A binder for this site on D-sedoheptulose 7-phosphate isomerase faces a mixed surface. Small apolar side chains lie among acidic and basic ones, next to loops with exposed backbone. Covering the apolar parts means taking water away from their polar neighbours, and that cost has to be repaid.

Target sequence: MNTDAMKSEFTKQLADSVAVKQKLAKECGATMAEIAAVLVSAFRTGKRVYWCGNGGSFTDCHHIVGELVGRYGYDRAPLPSFVLAAGVASLTAIANDYGYEQIFSREAEACIQKGDVLVGLSTSGNSKNVCAALEVARKKGATTIGWAGEKKARIDEVCDLVLHVPSAHTPRIQECHIAVGHVVCDIIERTLFPKA

Starting minibinder, 87 residues: SEENLTPDEKRQIELLDELAEILEEMEADLKAGRPISEEKIERAEEIIAELNSYPVLDTDEARQRRFKVILARFEFGALVEENERQQ

The two are predicted to dock like this:
């Protein structure tokens, strides 16, 4: 591929990313606002918010938690938010002894309490370990939220609310997930810690 | 409209209306320094359990009802905790 063809790929794929984000804003605004409101309510009432996802979605979970425990826009008290399977020792022990399908659900069983929230990220909506953790969280009386792509999937059967990004293309979906994550962090921070 | 609602959807709306009334009464009780009755707490728990038992249909109305249930659960939990603190 020559550099002119490479340039065309950036132009095309960035334009596609913009188009998906515009469609997301038009079609999913109410759902995104409701998800943000649920997360605000959880923190306001002293509950914890947990996140899980694989690969790029795992890094998105860490990114979002870093914004909540650290800060997003300004200095304020940390918020109690966690990524399941963040500890590498427990991740490898659980994967080795119980299977990779259980890396999130076993920690969810140990840590999630009634009234907490679990947000599961799965671009396919069918990631077994994510859906297993959501199922455990639901049985424990937590609120379950899914972030996925356009297709209805297993995640819809185990979540109270699901964000369906209007794309079937994983990179475009993940781009939207982190964009939504930033807006959610901004809303949570400004709502719970308004500046005078 | 009501003519487009299934019996299950009508039941869910009725339960959400009753739950909202109970939560308002619970808040009023706490503001007046009265303990919340066990009957109110038990009825709210029954309503939330039944609302959670319905499948979430793929409509804006069904999603909005689910969202109201979620917010009501947080409010209910906070009111029960405050009731326990006041005792």
């Amino acid at each position: 591929m020559n550099t002119d063809a490479m340039k065309s790929e950036f132009t095309k794929q960035l334009a596609d990313s913009v188009a998906v984000k515009q469609k997301l804003a038009k079609e999913c605004g109410a759902t995104m606002a409701e998800i943000a409101a649920v997360l605000v309510s959880a923190f306001r009432t002293g509950k914890r918010v947990y996140w899980c996802g694989n690969g790029g979605s795992f890094t998105d979970c860490h990114h979002i938690v870093g914004e909540l425990v650290g800060r997003y826009g300004y200095d304020r008290a940390p918020l109690p938010s966690f990524v399941l399977a963040a500890g590498v020792a427990s991740l490898t022990a659980i994967a080795n002894d119980y299977g990779y399908e259980q890396i999130f659900s076993r920690e969810a069983e140990a840590c999630i309490q009634k009234g907490d929230v679990l947000v599961g990220l799965s671009t396919s909506g069918n990631s077994k370990n994510v859906c297993a953790a959501l199922e455990v969280a639901r049985k424990k009386g937590a609120t379950t939220i899914g972030w996925a792509g356009e297709k209805k999937a297993r995640i819809d059967e185990v979540c109270d609310l699901v964000l369906h990004v209007p794309s079937a293309h994983t990179p475009r979906i993940q781009e939207c997930h982190i964009a939504v994550g930033h807006v959610v962090c901004d809303i949570i921070e400004r709502t719970l810690f308004p500046k005078a | 409209s009501e003519e487009n609602l299934t019996p299950d959807e009508k039941r869910q709306i009725e339960l959400l209306d009753e739950l909202a009334e109970i939560l308002e009464e619970m808040e009023a009780d706490l503001k007046a320094g009265r303990p919340i009755s066990e009957e109110k707490i038990e009825r709210a728990e029954e309503i939330i359990a039944e609302l959670n038992s319905y499948p979430v249909l793929d409509t804006d109305e069904a999603r909005q009802r689910r969202f109201k249930v979620i917010l009501a659960r947080f409010e209910f939990g906070a009111l029960v905790e405050e009731n326990e603190r006041q005792q």

Every structure and binding outcome here is computed rather than measured.

The binder initially docks mainly through helix 3. Its Phe67, Ile70 and Phe74 gather around target Val38, while its Arg63 and Glu81 form salt bridges with target Glu34 and Lys47, respectively. Binder Arg66 rests against target Asp160, and binder Arg73 hydrogen-bonds to target Thr143. Each candidate carries mutations made on the incumbent, the best binder so far, and is compared with it.

## Candidate 1: Val56Leu

Val56Leu is classed as affinity-enhancing in the prediction. Valine at this binder loop position makes no steady contact, whereas leucine lies against target Arg138 and Glu157, presumably because the extra carbon brings their aliphatic stems within reach. Binder Arg66 also gains a hydrogen bond to the backbone of target Asp160, and binder Phe74 meets target Lys47. This becomes the incumbent.

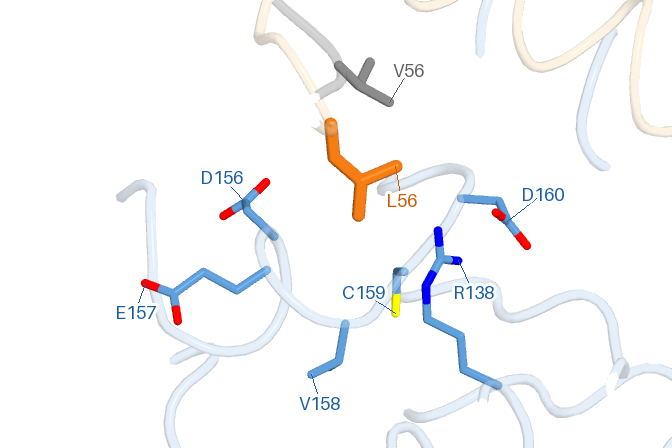
Val56Leu near target Arg138 and Glu157, with the old side chain gray, the new one orange and target residues blue. In every panel, a dashed line is a polar contact in that particular model; the discussion ignores those that don't recur across predictions.

## Candidate 2: Leu56Met

Under Leu56Met, predicted binding is essentially unaffected. Methionine covers the same target residues, Arg138 and Glu157, though binder Asp58 loses its close packing with target Lys152. Either flexible apolar chain seems to serve here, and Leu56 stays.

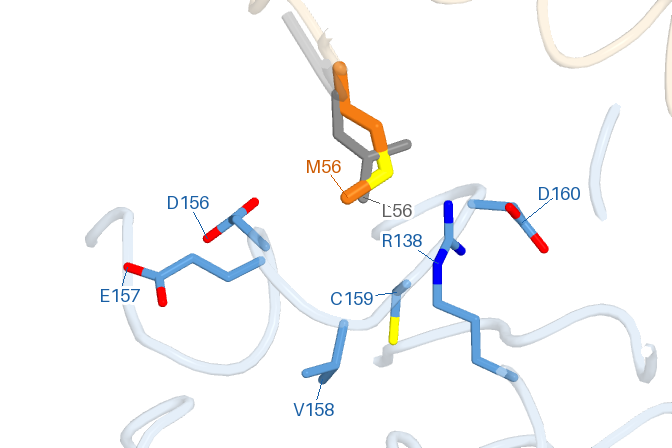
Leu56Met beside target Arg138 and the stretch from Asp156 to Asp160.

## Candidate 3: Asp58His and Glu81Arg

For modelled binding, Asp58His with Glu81Arg is beneficial. In the binder loop, residue 58 trades a salt bridge with target Lys152 for contact with target Asp156 and a hydrogen bond to its backbone. On helix 3, residue 81 gives up its salt bridge with target Lys47, now a nearby like charge, and hydrogen-bonds to the backbone of target Thr45. Binder Ile70 loses touch with target Leu161.

Exposed salt bridges often contribute little, so backbone hydrogen bonds may be the better bargain, but this comparison cannot separate the mutations. Both enter the incumbent.

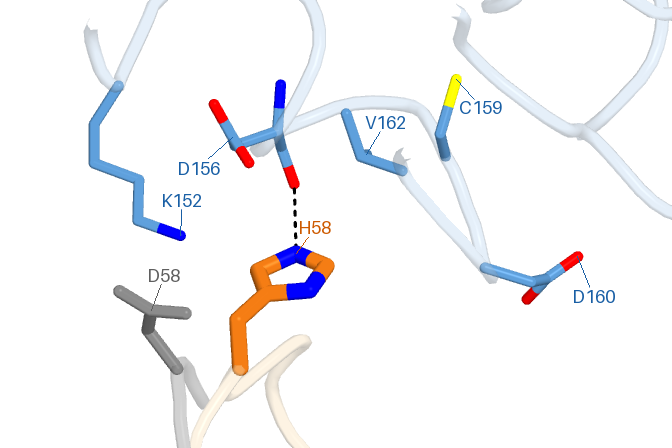
Asp58His with target Lys152, Asp156 and Cys159.

## Candidate 4: Ala78Phe

Ala78Phe appears to have no real effect on predicted binding. Alanine on helix 3 only grazes target Thr45. The ring settles against that residue, and binder Phe74 picks up target Val117, yet the added contact brings no clear return. The incumbent keeps Ala78.

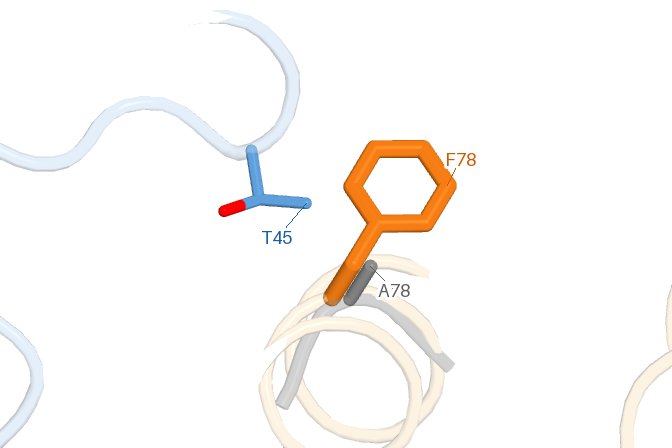
Ala78Phe next to target Thr45.

## Candidate 5: Arg63Phe

The computed effect of Arg63Phe on binding is strongly detrimental. In the incumbent, this helix 3 arginine lies along target Glu34 and Leu161 and pairs its charge with the glutamate. The variant cannot be placed reliably, so its contacts are unknown. A plausible cause is that a phenyl ring offers the carboxylate neither a countercharge nor a hydrogen bond donor. Arg63 stays.

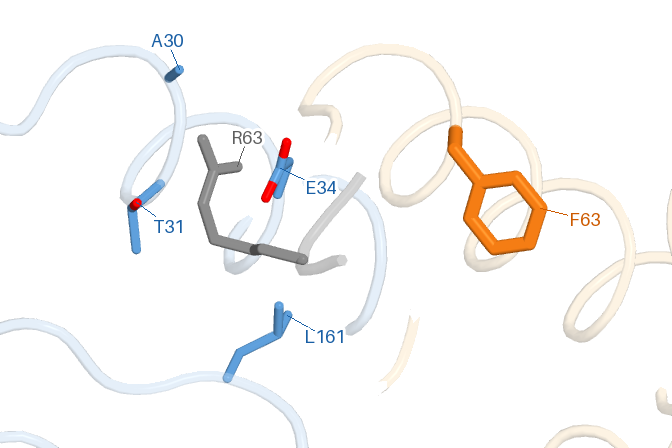
Arg63Phe, laid onto the earlier design's pose, near target Glu34 and Leu161.

## Candidate 6: His58Ala and Ile70Leu

The double mutant His58Ala and Ile70Leu is predicted to be sharply affinity-reducing. No trustworthy docking emerges. Alanine cannot make the loop histidine's hydrogen bond to target Asp156, and leucine, branched differently, may fit poorly where the helix 3 isoleucine meets target Val38, Thr143 and Asp160. Either or both could be responsible, and neither is kept.

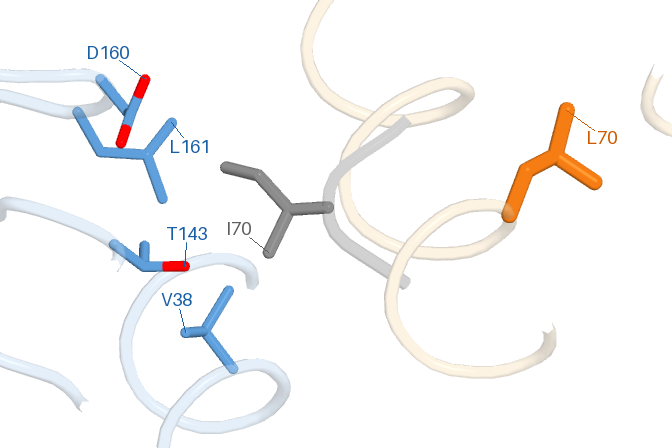
Ile70Leu, superposed on the earlier design's pose, among target Val38, Thr143, Asp160 and Leu161.

## Candidate 7: Arg66His

Under Arg66His, modelled binding is far worse. Histidine on helix 3 keeps the hydrogen bond to the backbone of target Asp160 but loses arginine's packing against that residue. Target Leu161 meanwhile contacts binder Ile70 instead of binder Arg63. A long cation probably suits this acidic spot better, although such modest contact changes hardly explain so large a loss. Arg66 is retained.

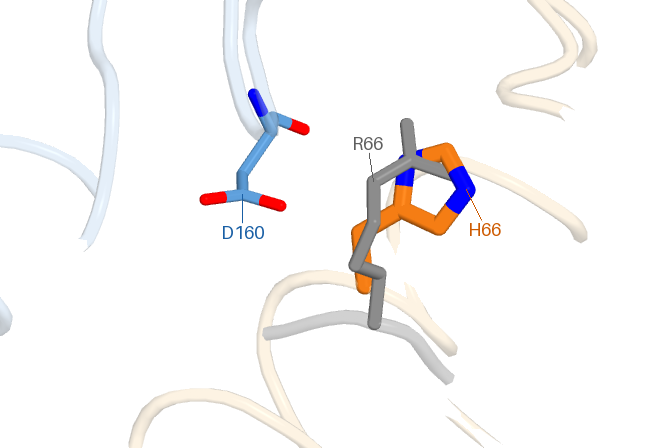
Arg66His beside target Asp160.

## Candidate 8: Leu56Phe, Arg66Gln and Leu71Phe

For predicted binding, combining Leu56Phe, Arg66Gln and Leu71Phe is very harmful. In the incumbent, loop residue Leu56 now sits against target Arg138, Val158 and Cys159. On helix 3, Arg66 holds target Asp160, and Leu71 skims target Ala37 and Ser41. The variant's placement is too uncertain to read. The rings may crowd the interface, or the lost charge may matter, but the blame cannot be assigned. The incumbent stands.

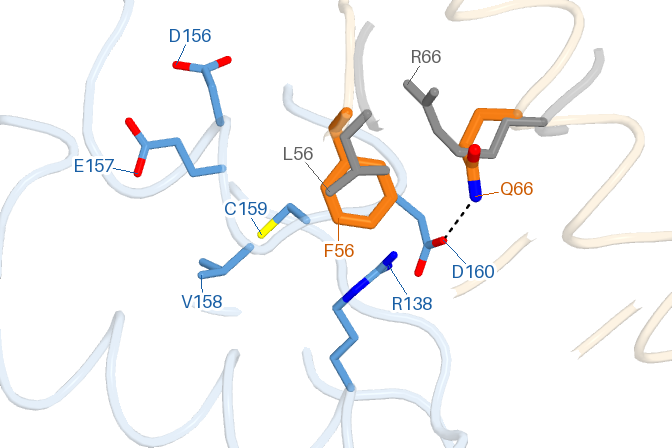
Leu56Phe and Arg66Gln with target Arg138 and Asp156 through Asp160.

## Candidate 9: Phe67Asp

Phe67Asp appears to impair predicted binding severely. The helix 3 ring normally covers target Glu34, Ala37 and Val38, and the variant finds no dependable binding position. Aspartate removes the apolar cover and would put a negative charge beside the glutamate, both likely penalties. Phe67 stays.

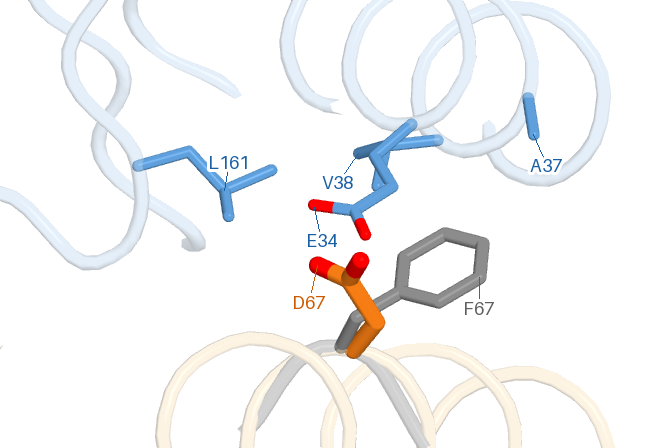
Phe67Asp, laid onto the earlier design's pose, facing target Glu34, Ala37 and Val38.

## Candidate 10: Glu27Arg, Phe74Leu and Ala78Phe

The joint effect of Glu27Arg, Phe74Leu and Ala78Phe on computed binding is favorable. On helix 3, Leu74 keeps the ring's contacts with target Ser41 and Ala42, releases target Val38 and Lys47, and reaches target Gly115. Binder Leu71 now leans on target Val38, and binder Phe78 on target Thr45. Residue 27, on binder helix 1, has no steady target contact before or after.

Since Ala78Phe alone is neutral, the gain needs at least one of the other mutations. Perhaps a smaller residue 74 lets the helix seat differently, though a charge effect from Arg27 is not excluded. All three pass into the incumbent.

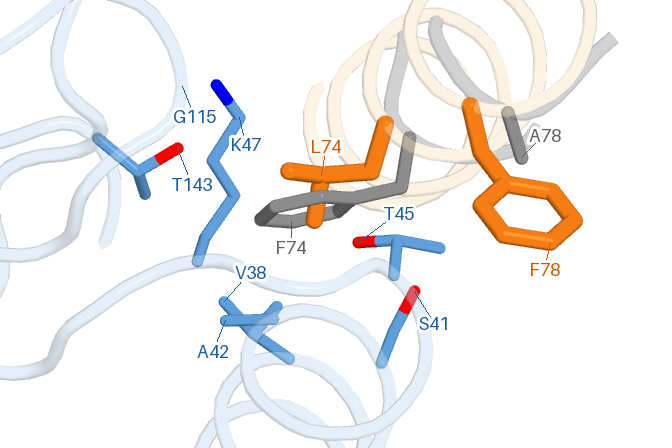
Phe74Leu and Ala78Phe with target Val38, Ser41, Ala42, Thr45 and Gly115.

## Candidate 11: Arg63Glu

The prediction classes Arg63Glu as affinity-reducing. Glutamate still touches target Leu161 and adds a hydrogen bond to the backbone of target Val162, while binder His58 gains one to the backbone of target Cys159. However, the salt bridge with target Glu34 becomes a close approach of like charges, which seems to outweigh those gains. The incumbent keeps arginine.

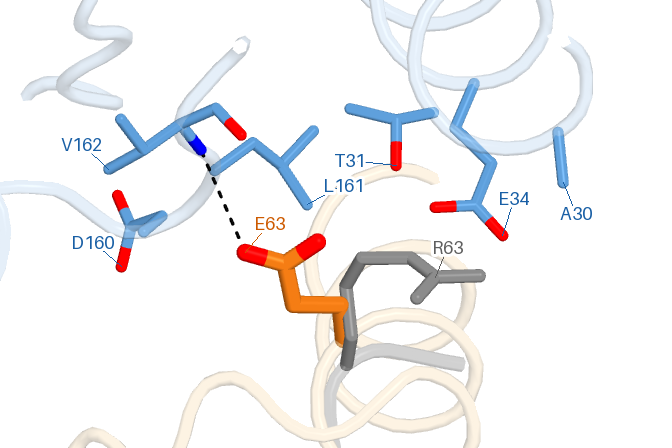
Arg63Glu near target Glu34, Leu161 and Val162.

## Candidate 12: Arg63Glu, Phe67Leu and Phe78Leu

Under Arg63Glu, Phe67Leu and Phe78Leu together, binding is expected to be far worse. Along helix 3, Glu63 again confronts target Glu34, Leu67 touches that glutamate but misses target Ala37 and Val38, and Leu78 scarcely reaches target Thr45. Binder Leu71 and Leu74 also lose target Val38 and Ala42, respectively. The drop exceeds that of Arg63Glu alone, suggesting that thinner packing adds a cost, though neither leucine mutation is isolated. Nothing is carried forward.

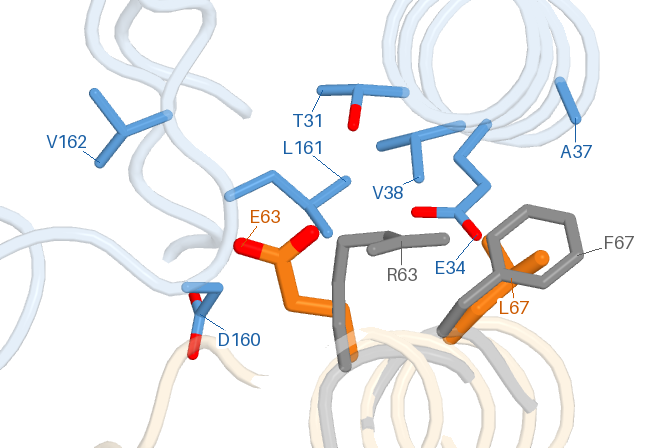
Arg63Glu and Phe67Leu opposite target Glu34, Ala37, Val38 and Leu161.

## Candidate 13: His58Asp

For modelled binding, the reversion His58Asp is harmful. Aspartate recovers the salt bridge with target Lys152 but forfeits the packing and backbone hydrogen bond at target Asp156. Its loop neighbour Leu56 loses target Cys159, while binder Ile70 regains target Leu161. This single mutation supports a contribution from histidine in candidate 3, possibly through holding the binder loop against the target. His58 remains.

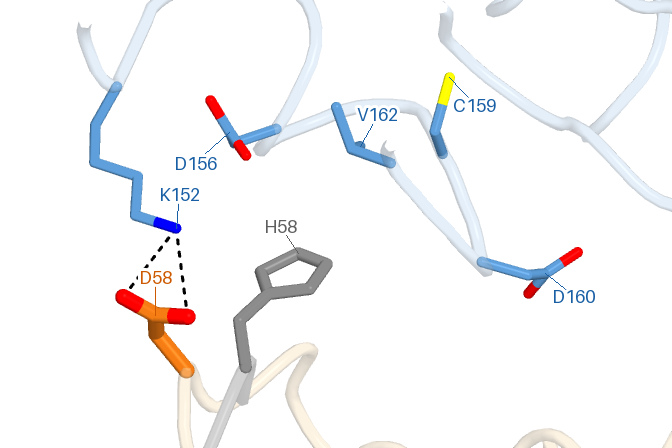
His58Asp with target Lys152, Asp156 and Cys159.

## Candidate 14: Arg73Ser

Arg73Ser appears to leave computed binding about the same. Serine on helix 3 loses the hydrogen bond to target Thr143 and finds no steady partner. Binder Arg63 gains contact with target Thr31, and binder Arg66 exchanges its backbone hydrogen bond at target Asp160 for a salt bridge with that residue, coming close to the like charge of target Arg138. Either the Thr143 bond is worth little or these shifts compensate. The incumbent is unchanged.

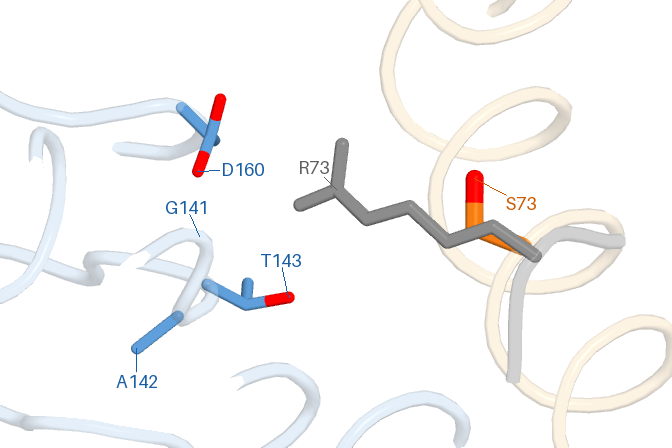
Arg73Ser near target Gly141, Ala142, Thr143 and Asp160.

## Candidate 15: Ile70Val

The predicted effect of Ile70Val on binding is detrimental. Valine on helix 3 meets the same target residues, Val38, Thr143 and Asp160, but with one carbon fewer it probably fills the space less well. Binder Arg66 rearranges as it does in the neutral candidate 14, so that shift alone is an unlikely cause. Ile70 is kept.

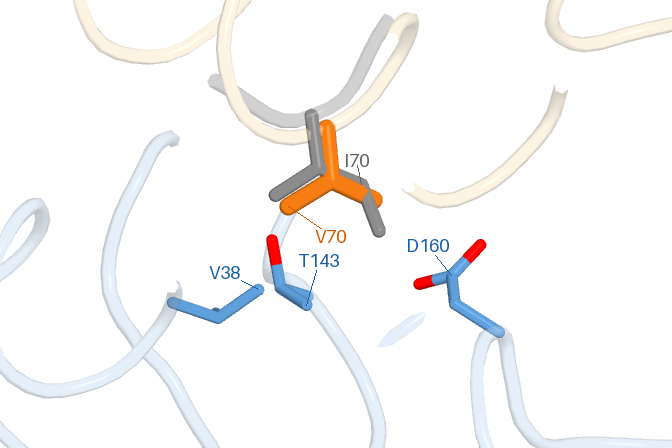
Ile70Val among target Val38, Thr143 and Asp160.

## Candidate 16: Arg63Lys and Gln64Arg

The pair Arg63Lys and Gln64Arg is computed to be strongly affinity-reducing. There is no reliable complex to inspect for these helix 3 mutations. Lysine keeps the charge but may not reproduce arginine's fit against target Glu34 and Leu161. Gln64 only brushes target Glu34, and arginine there adds bulk and charge. Their effects cannot be separated, and both are dropped.

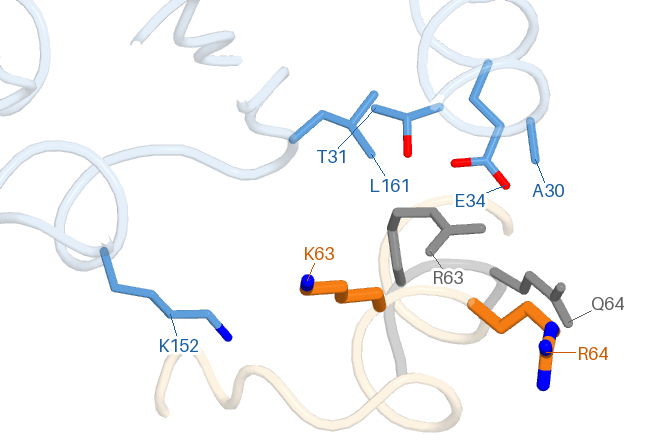
Arg63Lys and Gln64Arg, superposed on the earlier design's pose, near target Thr31, Glu34 and Leu161.

## The final design

The overall best is candidate 10, carrying Glu27Arg, Val56Leu, Asp58His, Phe74Leu, Ala78Phe and Glu81Arg. Its predicted binding is far better than that of the start, and its interface is modelled with confidence.

Final sequence: SEENLTPDEKRQIELLDELAEILEEMRADLKAGRPISEEKIERAEEIIAELNSYPLLHTDEARQRRFKVILARLEFGFLVRENERQQ

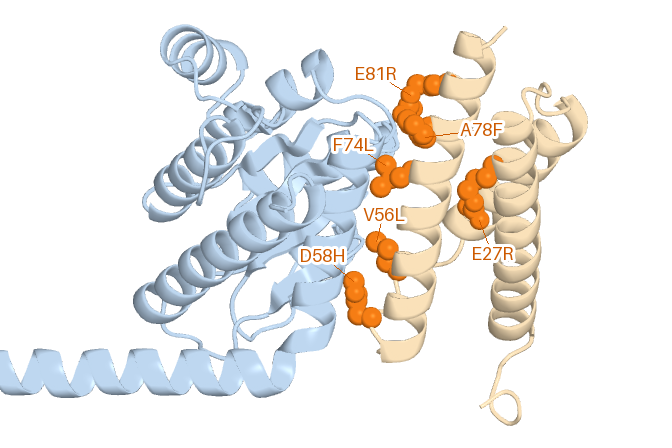
The final complex, with the target pale blue, the binder pale orange and side chains that differ from the start as orange spheres.

## What this target wants

The predictions favor a helix with a closely fitted apolar face. Binder Phe67 and Ile70 cover the area around target Val38, joined by binder Leu71. Further along, binder Leu74, Phe78 and Arg81 extend the interface to target Thr45, although they appear in improved designs only alongside other mutations.

At the acidic edge, the predictions favor long cations, with binder Arg63 against target Glu34 and binder Arg66 against target Asp160. Binder Arg73 looks dispensable. In the binder loop, they favor leucine or methionine at 56, and at 58 a histidine that reaches the target backbone over an aspartate that forms a salt bridge.

They argue against an acid at binder position 63 or 67, both near target Glu34, and against phenylalanine at 63, histidine at 66 or trimming the isoleucine at 70 to valine.